# Substitutions in a minibinder against PTS sugar transporter subunit IIA

The target was PTS sugar transporter subunit IIA from Granulicatella.

Target sequence: MELIETNHVIFGKESNRDAVLQMLSDRVLELGYSKVDLVPDFLRREEEFSTAIGFGISIPHAKSENVLYPGVFVFKGENKIDWNGEEVRVAIAILTPLEGADTHLQILAKLSRKLMHKEFREALFNASSEEEVVEVLTFEE

Starting binder: MDKEEIKKKIKDLGRDFIFFYDEYSDDGKDGLKELVKLFISIFKILKTVFKEMGDDEAVEILEEVFNDVLEEFKEMFKELEQ

Computed backbone of the complex, before any changes:
């Protein structure tokens, strides 16, 4: 199972957090990355603190026995997304199996390094196809 | 990944946030707030993950690096306001 592929990417008009989380969870389940709907897992984390991280980006995540393979899934909004009071344009969902803590560290470290770069954020927001999103998020080196 | 690699990755990540702080200083206080928000979010997520696994050593390193980087941000922020 690949970490990210073109079918992990959703362009949509959903404009609130819970709707976006449902779209992401449905795709995760459809592709066999989870045993069940992950919205409860995503919301459990959101309730501790918002996963809106600034820059118009959120990083919802789930680490539980319900996750079968590590994966990165993306919802790219055609509209602004109300993420519980914060404006988000792209949600990057991160999934790891229960025993994959170092996998979570590896994904978050690489993603945060990319997010620090303005040109990376601009490329992500300007991507107009699933293939472009995957290309931007492919972790080279 | 063994425990030494985890420690190194956490410390390297903290160092990367400090290095990128200078880039955001040219964008003013709003850019710095966004960088700090990203840093806090990432480290809180990592702390939760390693806590749930019972890896107390990783949690301790995460807390140490978190506090060190925040202190560096505070010092750098004071210099910008002078």
């Amino acid at each position: 199972m690949e970490l990210i592929e073109t079918n992990h990417v959703i362009f949509g008009k959903e404009s609130n957090r819970d709707a976006v989380l449902q779209m992401l969870s449905d795709r995760v389940l459809e592709l066999g990355y989870s045993k069940v709907d992950l919205v409860p897992d995503f919301l459990r984390r959101e309730e501790e603190f918002s996963t809106a991280i600034g820059f118009g980006i959120s990083i919802p995540h789930a680490k539980s026995e319900n996750v079968l393979y590590p994966g990165v899934f993306v919802f790219k909004g055609e509209n602004k997304i109300d993420w519980n009071g914060e404006e988000v344009r792209v949600a990057i969902a991160i999934l790891t199996p229960l025993e994959g803590a170092d996998t979570h560290l590896q994904i978050l470290a690489k993603l945060s390094r990319k997010l620090m770069h303005k040109e990376f954020r601009e490329a992500l927001f300007n991507a107009s196809s699933e293939e472009e999103v995957v290309e931007v998020l492919t972790f080279e080196e | 990944m063994d425990k030494e690699e985890i420690k190194k990755k956490i410390k390297d990540l903290g160092r990367d946030f400090i290095f990128f702080y200078d880039e955001y200083s040219d964008d003013g206080k709003d850019g710095l707030k966004e960088l700090v928000k990203l840093f806090i979010s990432i480290f809180k997520i990592l702390k939760t993950v390693f806590k749930e696994m019972g890896d107390d050593e990783a949690v301790e390193i995460l807390e140490e690096v978190f506090n060190d980087v925040l202190e560096e941000f505070k010092e750098m922020f004071k210099e910008l306001e002078q």

All structures and outcomes were computed, not measured, with each effect derived by comparing modelled interfaces.

## Step 1: I10A/D16N/F20V/E34K

Binder I10 lay against target L105, D16 paired with target R113, F20 met target M116 and H117, and E34 hydrogen-bonded to the target's F55 backbone.

The substitutions were predicted to weaken binding greatly, and the starting design remained the incumbent. The variant could not be placed reliably. Shrinking hydrophobic side chains while disturbing polar anchors probably removed too much support.

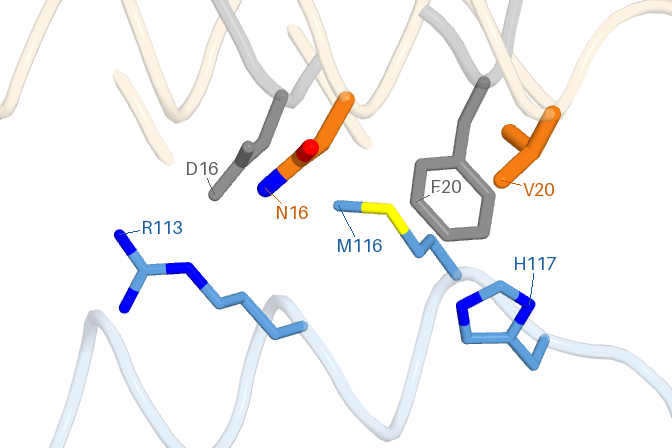
D16N and F20V near target R113, M116 and H117, with old side chains gray, new ones orange and target residues blue. Only one of the repeated predictions is pictured each time, with dashes for its possible hydrogen bonds; the description keeps to bonds found in a majority of the models.

## Step 2: M1Q/F17D/I42L

Binder M1 touched target D102 and Q106, F17 rested on target M116, and I42 met target L108 and S112.

This set seemed, in the model, to hurt binding badly and was dropped. No dependable pose emerged. A carboxylate replacing the ring beside nonpolar M116 was a plausible cause.

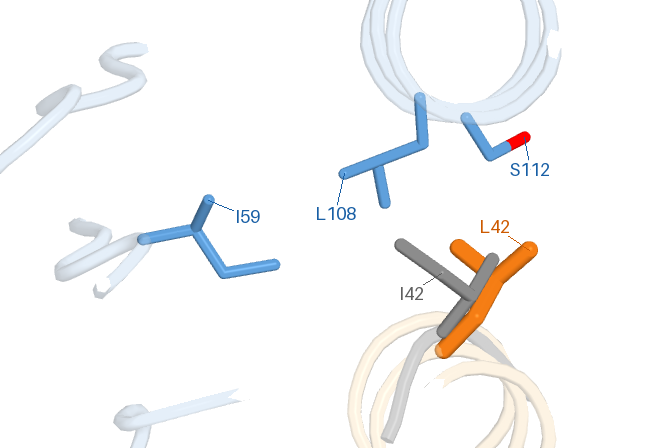
I42L beside target I59, L108 and S112, with the variant laid onto the earlier pose.

## Step 3: I6V/K9E/F50Y

Binder I6, K9 and F50 all touched target L105, with K9 also reaching target Q106 and F50 target A101.

Against the incumbent, the variant ranked higher for predicted binding and replaced it. E9 formed a salt bridge with target R113, while Y50 kept the ring's contacts and hydrogen-bonded to target D102. V6 only grazed the surface. Elsewhere, binder E52 paired with target K63, and M1 lost its backbone hydrogen bond to D102. The new polar partnerships may jointly explain the gain.

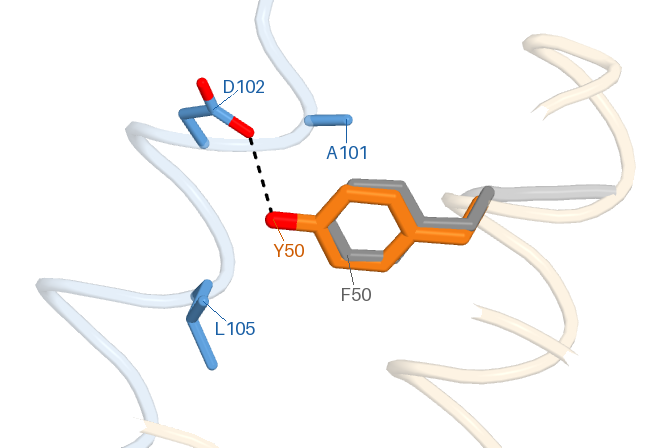
F50Y with target A101, D102 and L105.

## Step 4: L35F/L38F/V49I

Binder L35 skimmed target F55 and M116, L38 lay against target I53, F55, S112 and L115, and V49 met target K63, A101 and H104.

These substitutions improved modelled binding and were carried forward. F35 settled against F55 and M116, F38 added M116 to leucine's partners, and I49 kept valine's. The larger rings probably filled this hydrophobic patch more completely, although neither was tested alone.

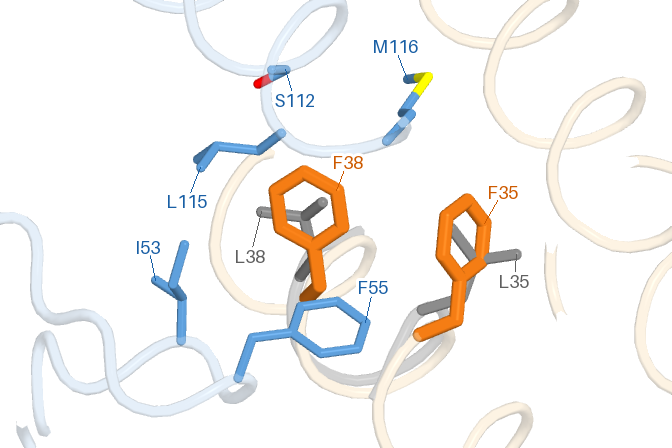
L38F and L35F with target I53, F55, S112, L115 and M116.

## Step 5: E9R/F20Y/E34Y

Binder E9 paired with target R113, F20 touched target M116 and H117, and E34 bonded to the target's F55 backbone.

The computed outcome was a loss of binding, and the incumbent stood. Y20 preserved its contacts, but Y34 lost the hydrogen bond and R9 the salt bridge. Arginine probably suited the neighborhood of positive R113 less well than glutamate.

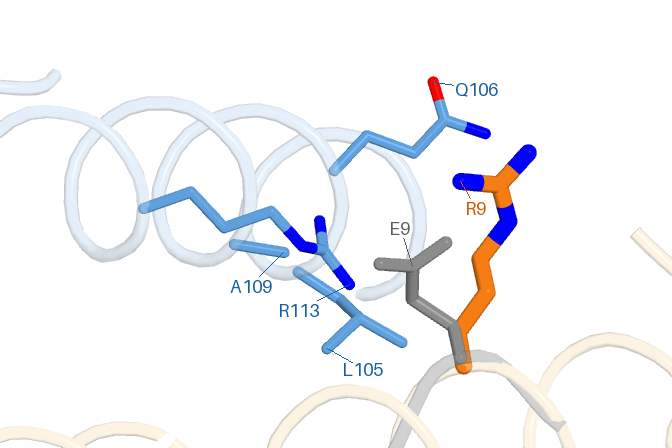
E9R with target L105, Q106, A109 and R113.

## Step 6: M1N/F17A/K44F

Binder M1 lay against target D102 and Q106, F17 against target M116, and K44 against target F49.

Binding was expected to be much weaker, so the set was discarded. N1 made no lasting contact and A17 scarcely reached M116, while F44 still met F49. Binder E9 and I10 also left target L105, suggesting that the first helix had loosened.

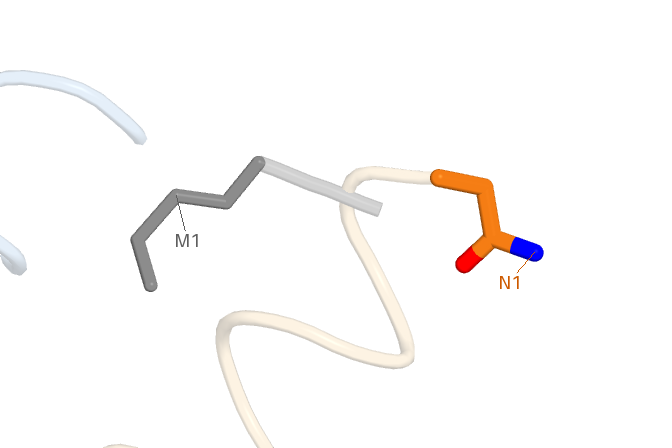
M1N, with the old binder laid onto the new pose and no target residue close enough to draw.

## Step 7: D12R/F17N/K44F

Binder D12 brushed target R113, F17 covered target M116, and K44 touched target F49.

The trio appeared very harmful to predicted binding and was not kept. Its placement was uncertain. Position 17 had again lost its ring, and R12 may have added repulsion near R113.

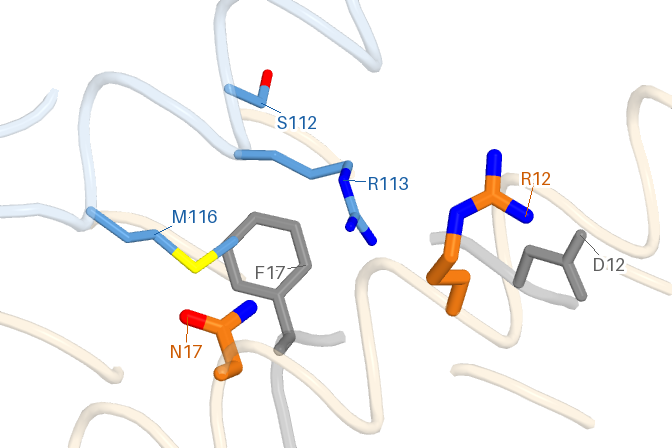
F17N and D12R near target S112, R113 and M116.

## Step 8: D26N/E34V/F38H

Binder D26 had no stable target contact. E34 bonded to the target's F55 backbone, and F38 spanned target I53, F55, S112, L115 and M116.

The variant ranked below the incumbent for predicted binding and was set aside. N26 stayed unengaged, and V34 lost the hydrogen bond. H38 bonded to S112 but gave up M116 and I53, including a backbone hydrogen bond to the latter. A smaller, polar ring apparently suited this greasy site poorly.

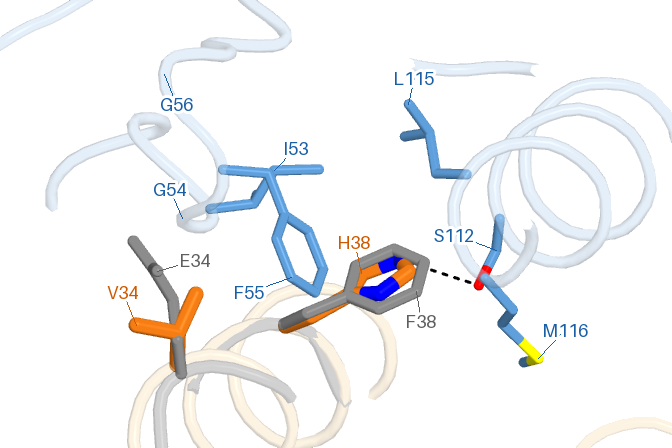
F38H and E34V with target I53, G54, F55, S112, L115 and M116.

## Step 9: D16K/E34W/F35M/K44I

Binder D16 paired with target R113, E34 and F35 both met target F55, and K44 touched target F49.

Together these greatly worsened modelled binding, leaving the incumbent in place. No trustworthy complex was obtained. Lysine facing R113 and the removal of glutamate's hydrogen bond were both possible causes.

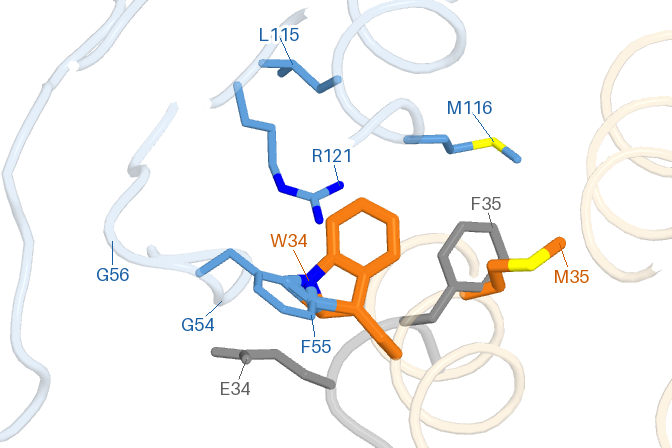
E34W and F35M near target G54, F55, L115, M116 and R121.

## Step 10: D16Q/S41N/I45V/E52D

Binder D16 formed a salt bridge with target R113, as E52 did with target R45 and K63. S41 touched target I53, and I45 sat among target F49, I59, H61 and L108.

The result was a predicted loss of binding, and the set was rejected. Q16 traded its salt bridge for a hydrogen bond, and the shorter D52 kept R45 but lost K63. V45 retained its neighbors with less bulk. Weaker charge pairing and looser packing probably outweighed a new bond from N41 to the target's A52 backbone.

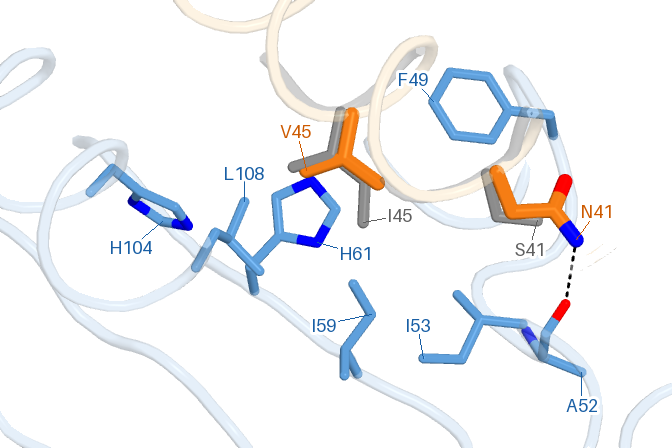
I45V and S41N with target F49, A52, I53, I59, H61 and L108.

## Step 11: D16P/K44E/E52K

Binder D16 paired with target R113, K44 rested on target F49, and E52 bridged target R45 and K63.

The model anticipated far weaker binding, and the incumbent stayed. The binder's position was unresolved. Proline could have disrupted the first helix, while K52 would have faced positive charges.

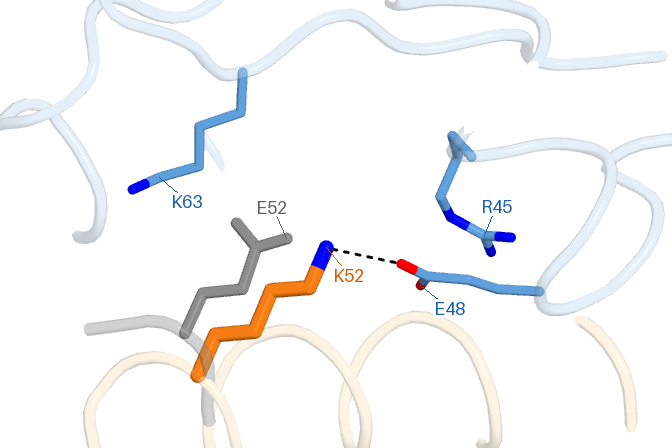
E52K near target R45, E48 and K63.

## Step 12: G31I/I45S/T48R

Binder G31 had no persistent target contact, I45 occupied the pocket lined by target F49, I59, H61 and L108, and T48 grazed target R45, E48 and F49.

This combination seemed to damage predicted binding severely and was abandoned. It yielded no credible pose. Serine probably left the pocket underfilled, and arginine may have been repelled by R45.

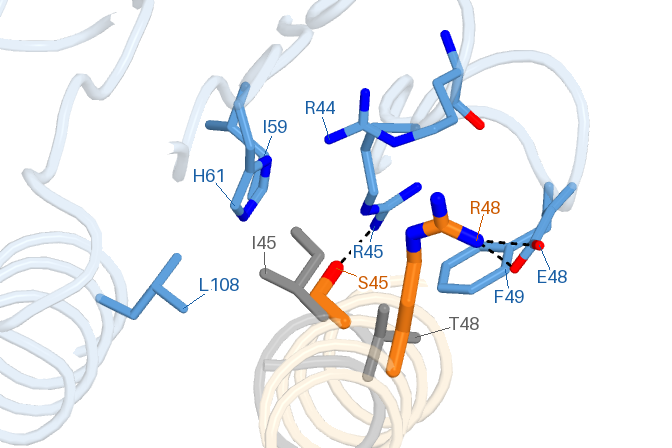
I45S and T48R near target R45, E48, F49, I59, H61 and L108.

## Step 13: K29L/I45M/T48S/M53A

Binder K29 made no regular target contact, and M53 brushed target A101. I45 sat in the pocket beside target F49, and T48 lightly touched target R45, E48 and F49.

The variant ranked higher for predicted binding and became the incumbent. M45 kept isoleucine's partners and also reached target T51, while S48 hydrogen-bonded to R45 and E48. L29 and A53 added no contacts. A longer, flexible chain in the pocket and a better placed hydroxyl at its rim were the likeliest contributors.

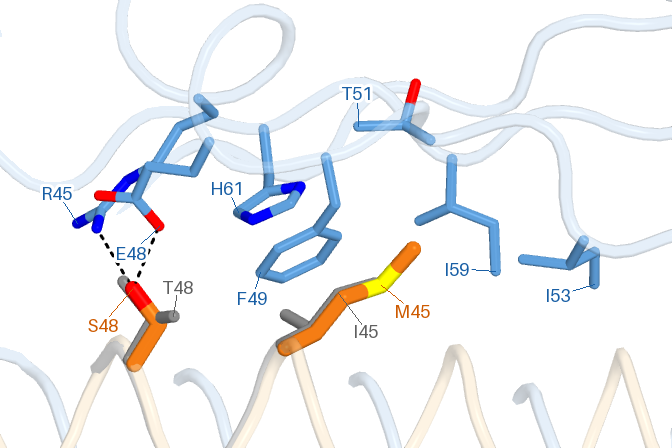
I45M and T48S with target R45, E48, F49, T51, I59 and H61.

## Step 14: E34R/S41G/L46D/S48H

Binder E34 bonded to the target's F55 backbone, S41 touched target I53, L46 met target L105 and L108, and S48 bonded to target R45 and E48.

The substitutions sharply reduced modelled binding and were not adopted. R34 and H48 lost the hydrogen bonds, G41 hardly reached I53, and D46 lost L108. Placing a charge against leucine was probably costly too.

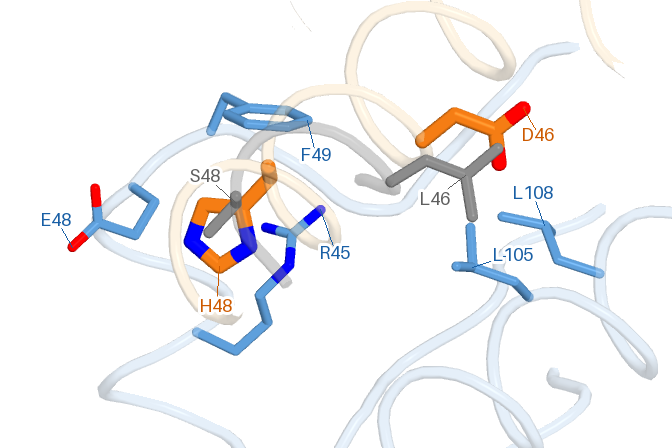
S48H and L46D with target R45, E48, F49, L105 and L108.

## Step 15: F17V/E34S/S41W/K44Y

Binder F17 touched target M116, E34 bonded to the target's F55 backbone, S41 met target I53, and K44 met target F49.

The computed outcome was a large loss of binding, so the incumbent remained. W41 spread across target F49, T51, I53, I59 and L108 and bonded to the target's S50 backbone. However, V17 only skimmed M116, S34 lost its hydrogen bond, and Y44 disengaged. The tryptophan's added contacts apparently could not compensate.

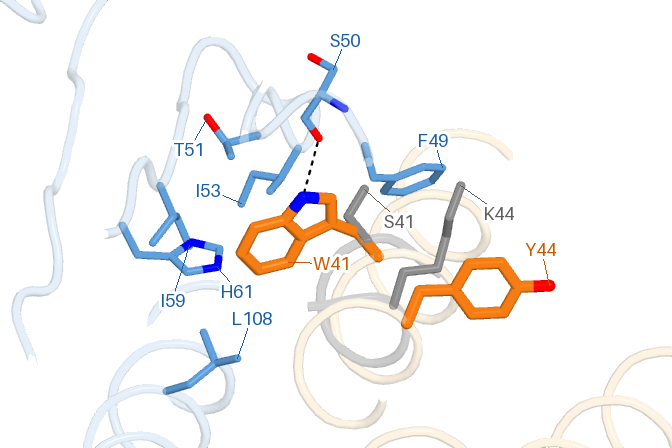
S41W and K44Y with target F49, S50, T51, I53, I59 and L108.

## Step 16: E9F/E34V/K37W

Binder E9 and K37 formed salt bridges with target R113 and E86, respectively, and E34 bonded to the target's F55 backbone.

Predicted binding fell steeply, and the variant was dropped. All these polar links disappeared. W37 reached target F49, T51, I53 and I59 and bonded to the target's S50 backbone, but the pose shifted, with binder I10 leaving target L105. The bulky ring may have been accommodated at the expense of established contacts.

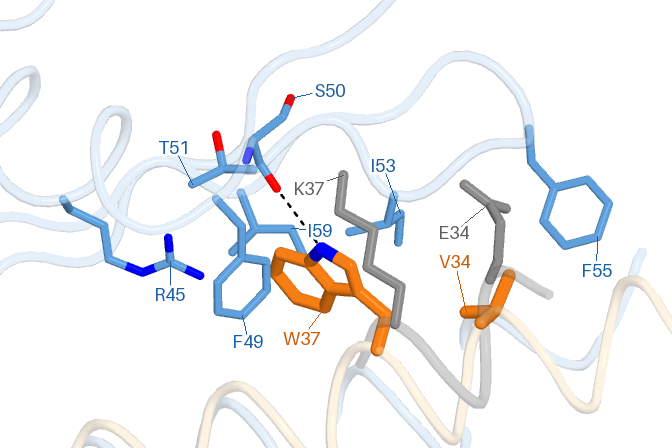
K37W and E34V with target F49, S50, T51, I53, F55 and I59, the old binder laid onto the new pose.

## Step 17: L13Y/K37E/E52P

Binder L13 rested on target A109, K37 paired with target E86, and E52 with target R45 and K63.

In the model, the set seemed to hurt binding greatly and was not retained. Y13 gained contact with target R113 and a hydrogen bond to target S112, but E37 and P52 both disengaged. The lost salt bridges, and perhaps proline's strain on the second helix, offered a likely explanation.

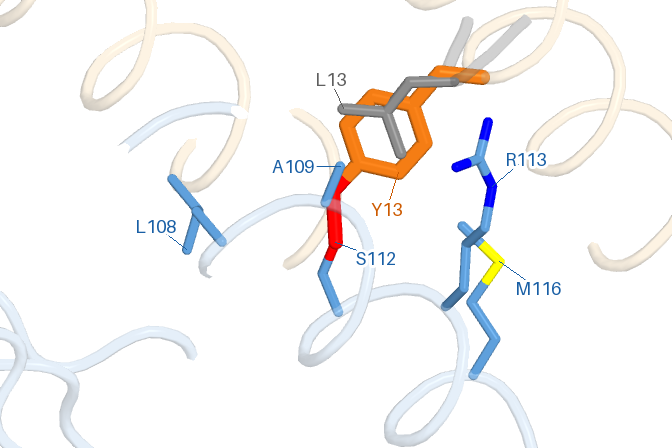
L13Y with target L108, A109, S112, R113 and M116.

## The final design and the target's preferences

The best design came from step 13 and combined I6V/K9E/K29L/L35F/L38F/I45M/T48S/V49I/F50Y/M53A. Its predicted binding ranked far above the start's, with a confidently modelled interface.

Final binder: MDKEEVKKEIKDLGRDFIFFYDEYSDDGLDGLKEFVKFFISIFKMLKSIYKEAGDDEAVEILEEVFNDVLEEFKEMFKELEQ

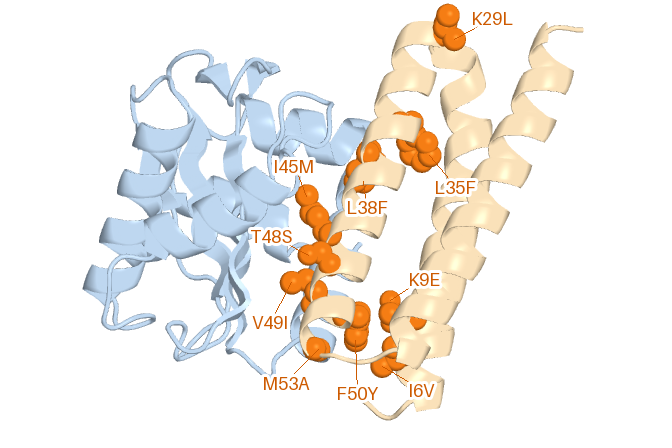
The final complex, with the target pale blue, the binder pale orange and side chains differing from the start as orange spheres.

Because substitutions always came in groups, preferences at single positions remained inferences. The predictions favored a hydrophobic center: aromatic rings at binder positions 17, 20, 35 and 38 around target F55 and M116, methionine at 45 in the pocket beside target F49, and aliphatic chains at 10, 42, 46 and 49 along the target's A101 to L108 stretch.

Around that center, they favored matched polar partners. These were acidic binder residues at 9 and 16 for target R113, glutamate at 52 for target R45 and K63, and lysine at 37 for target E86. Hydrogen bonds linked binder E34 to the target's F55 backbone, S48 to target R45 and E48, Y50 to target D102, and Y24 to target R121 and the M116 backbone.

The predictions disfavored every variant that replaced binder D16, F17, E34 or K44, though the contacts did little to explain a preference for K44. They also argued against reversing paired charges, putting polar side chains at 38, 45 or 46, introducing helical prolines, and trading established polar links for bulky rings.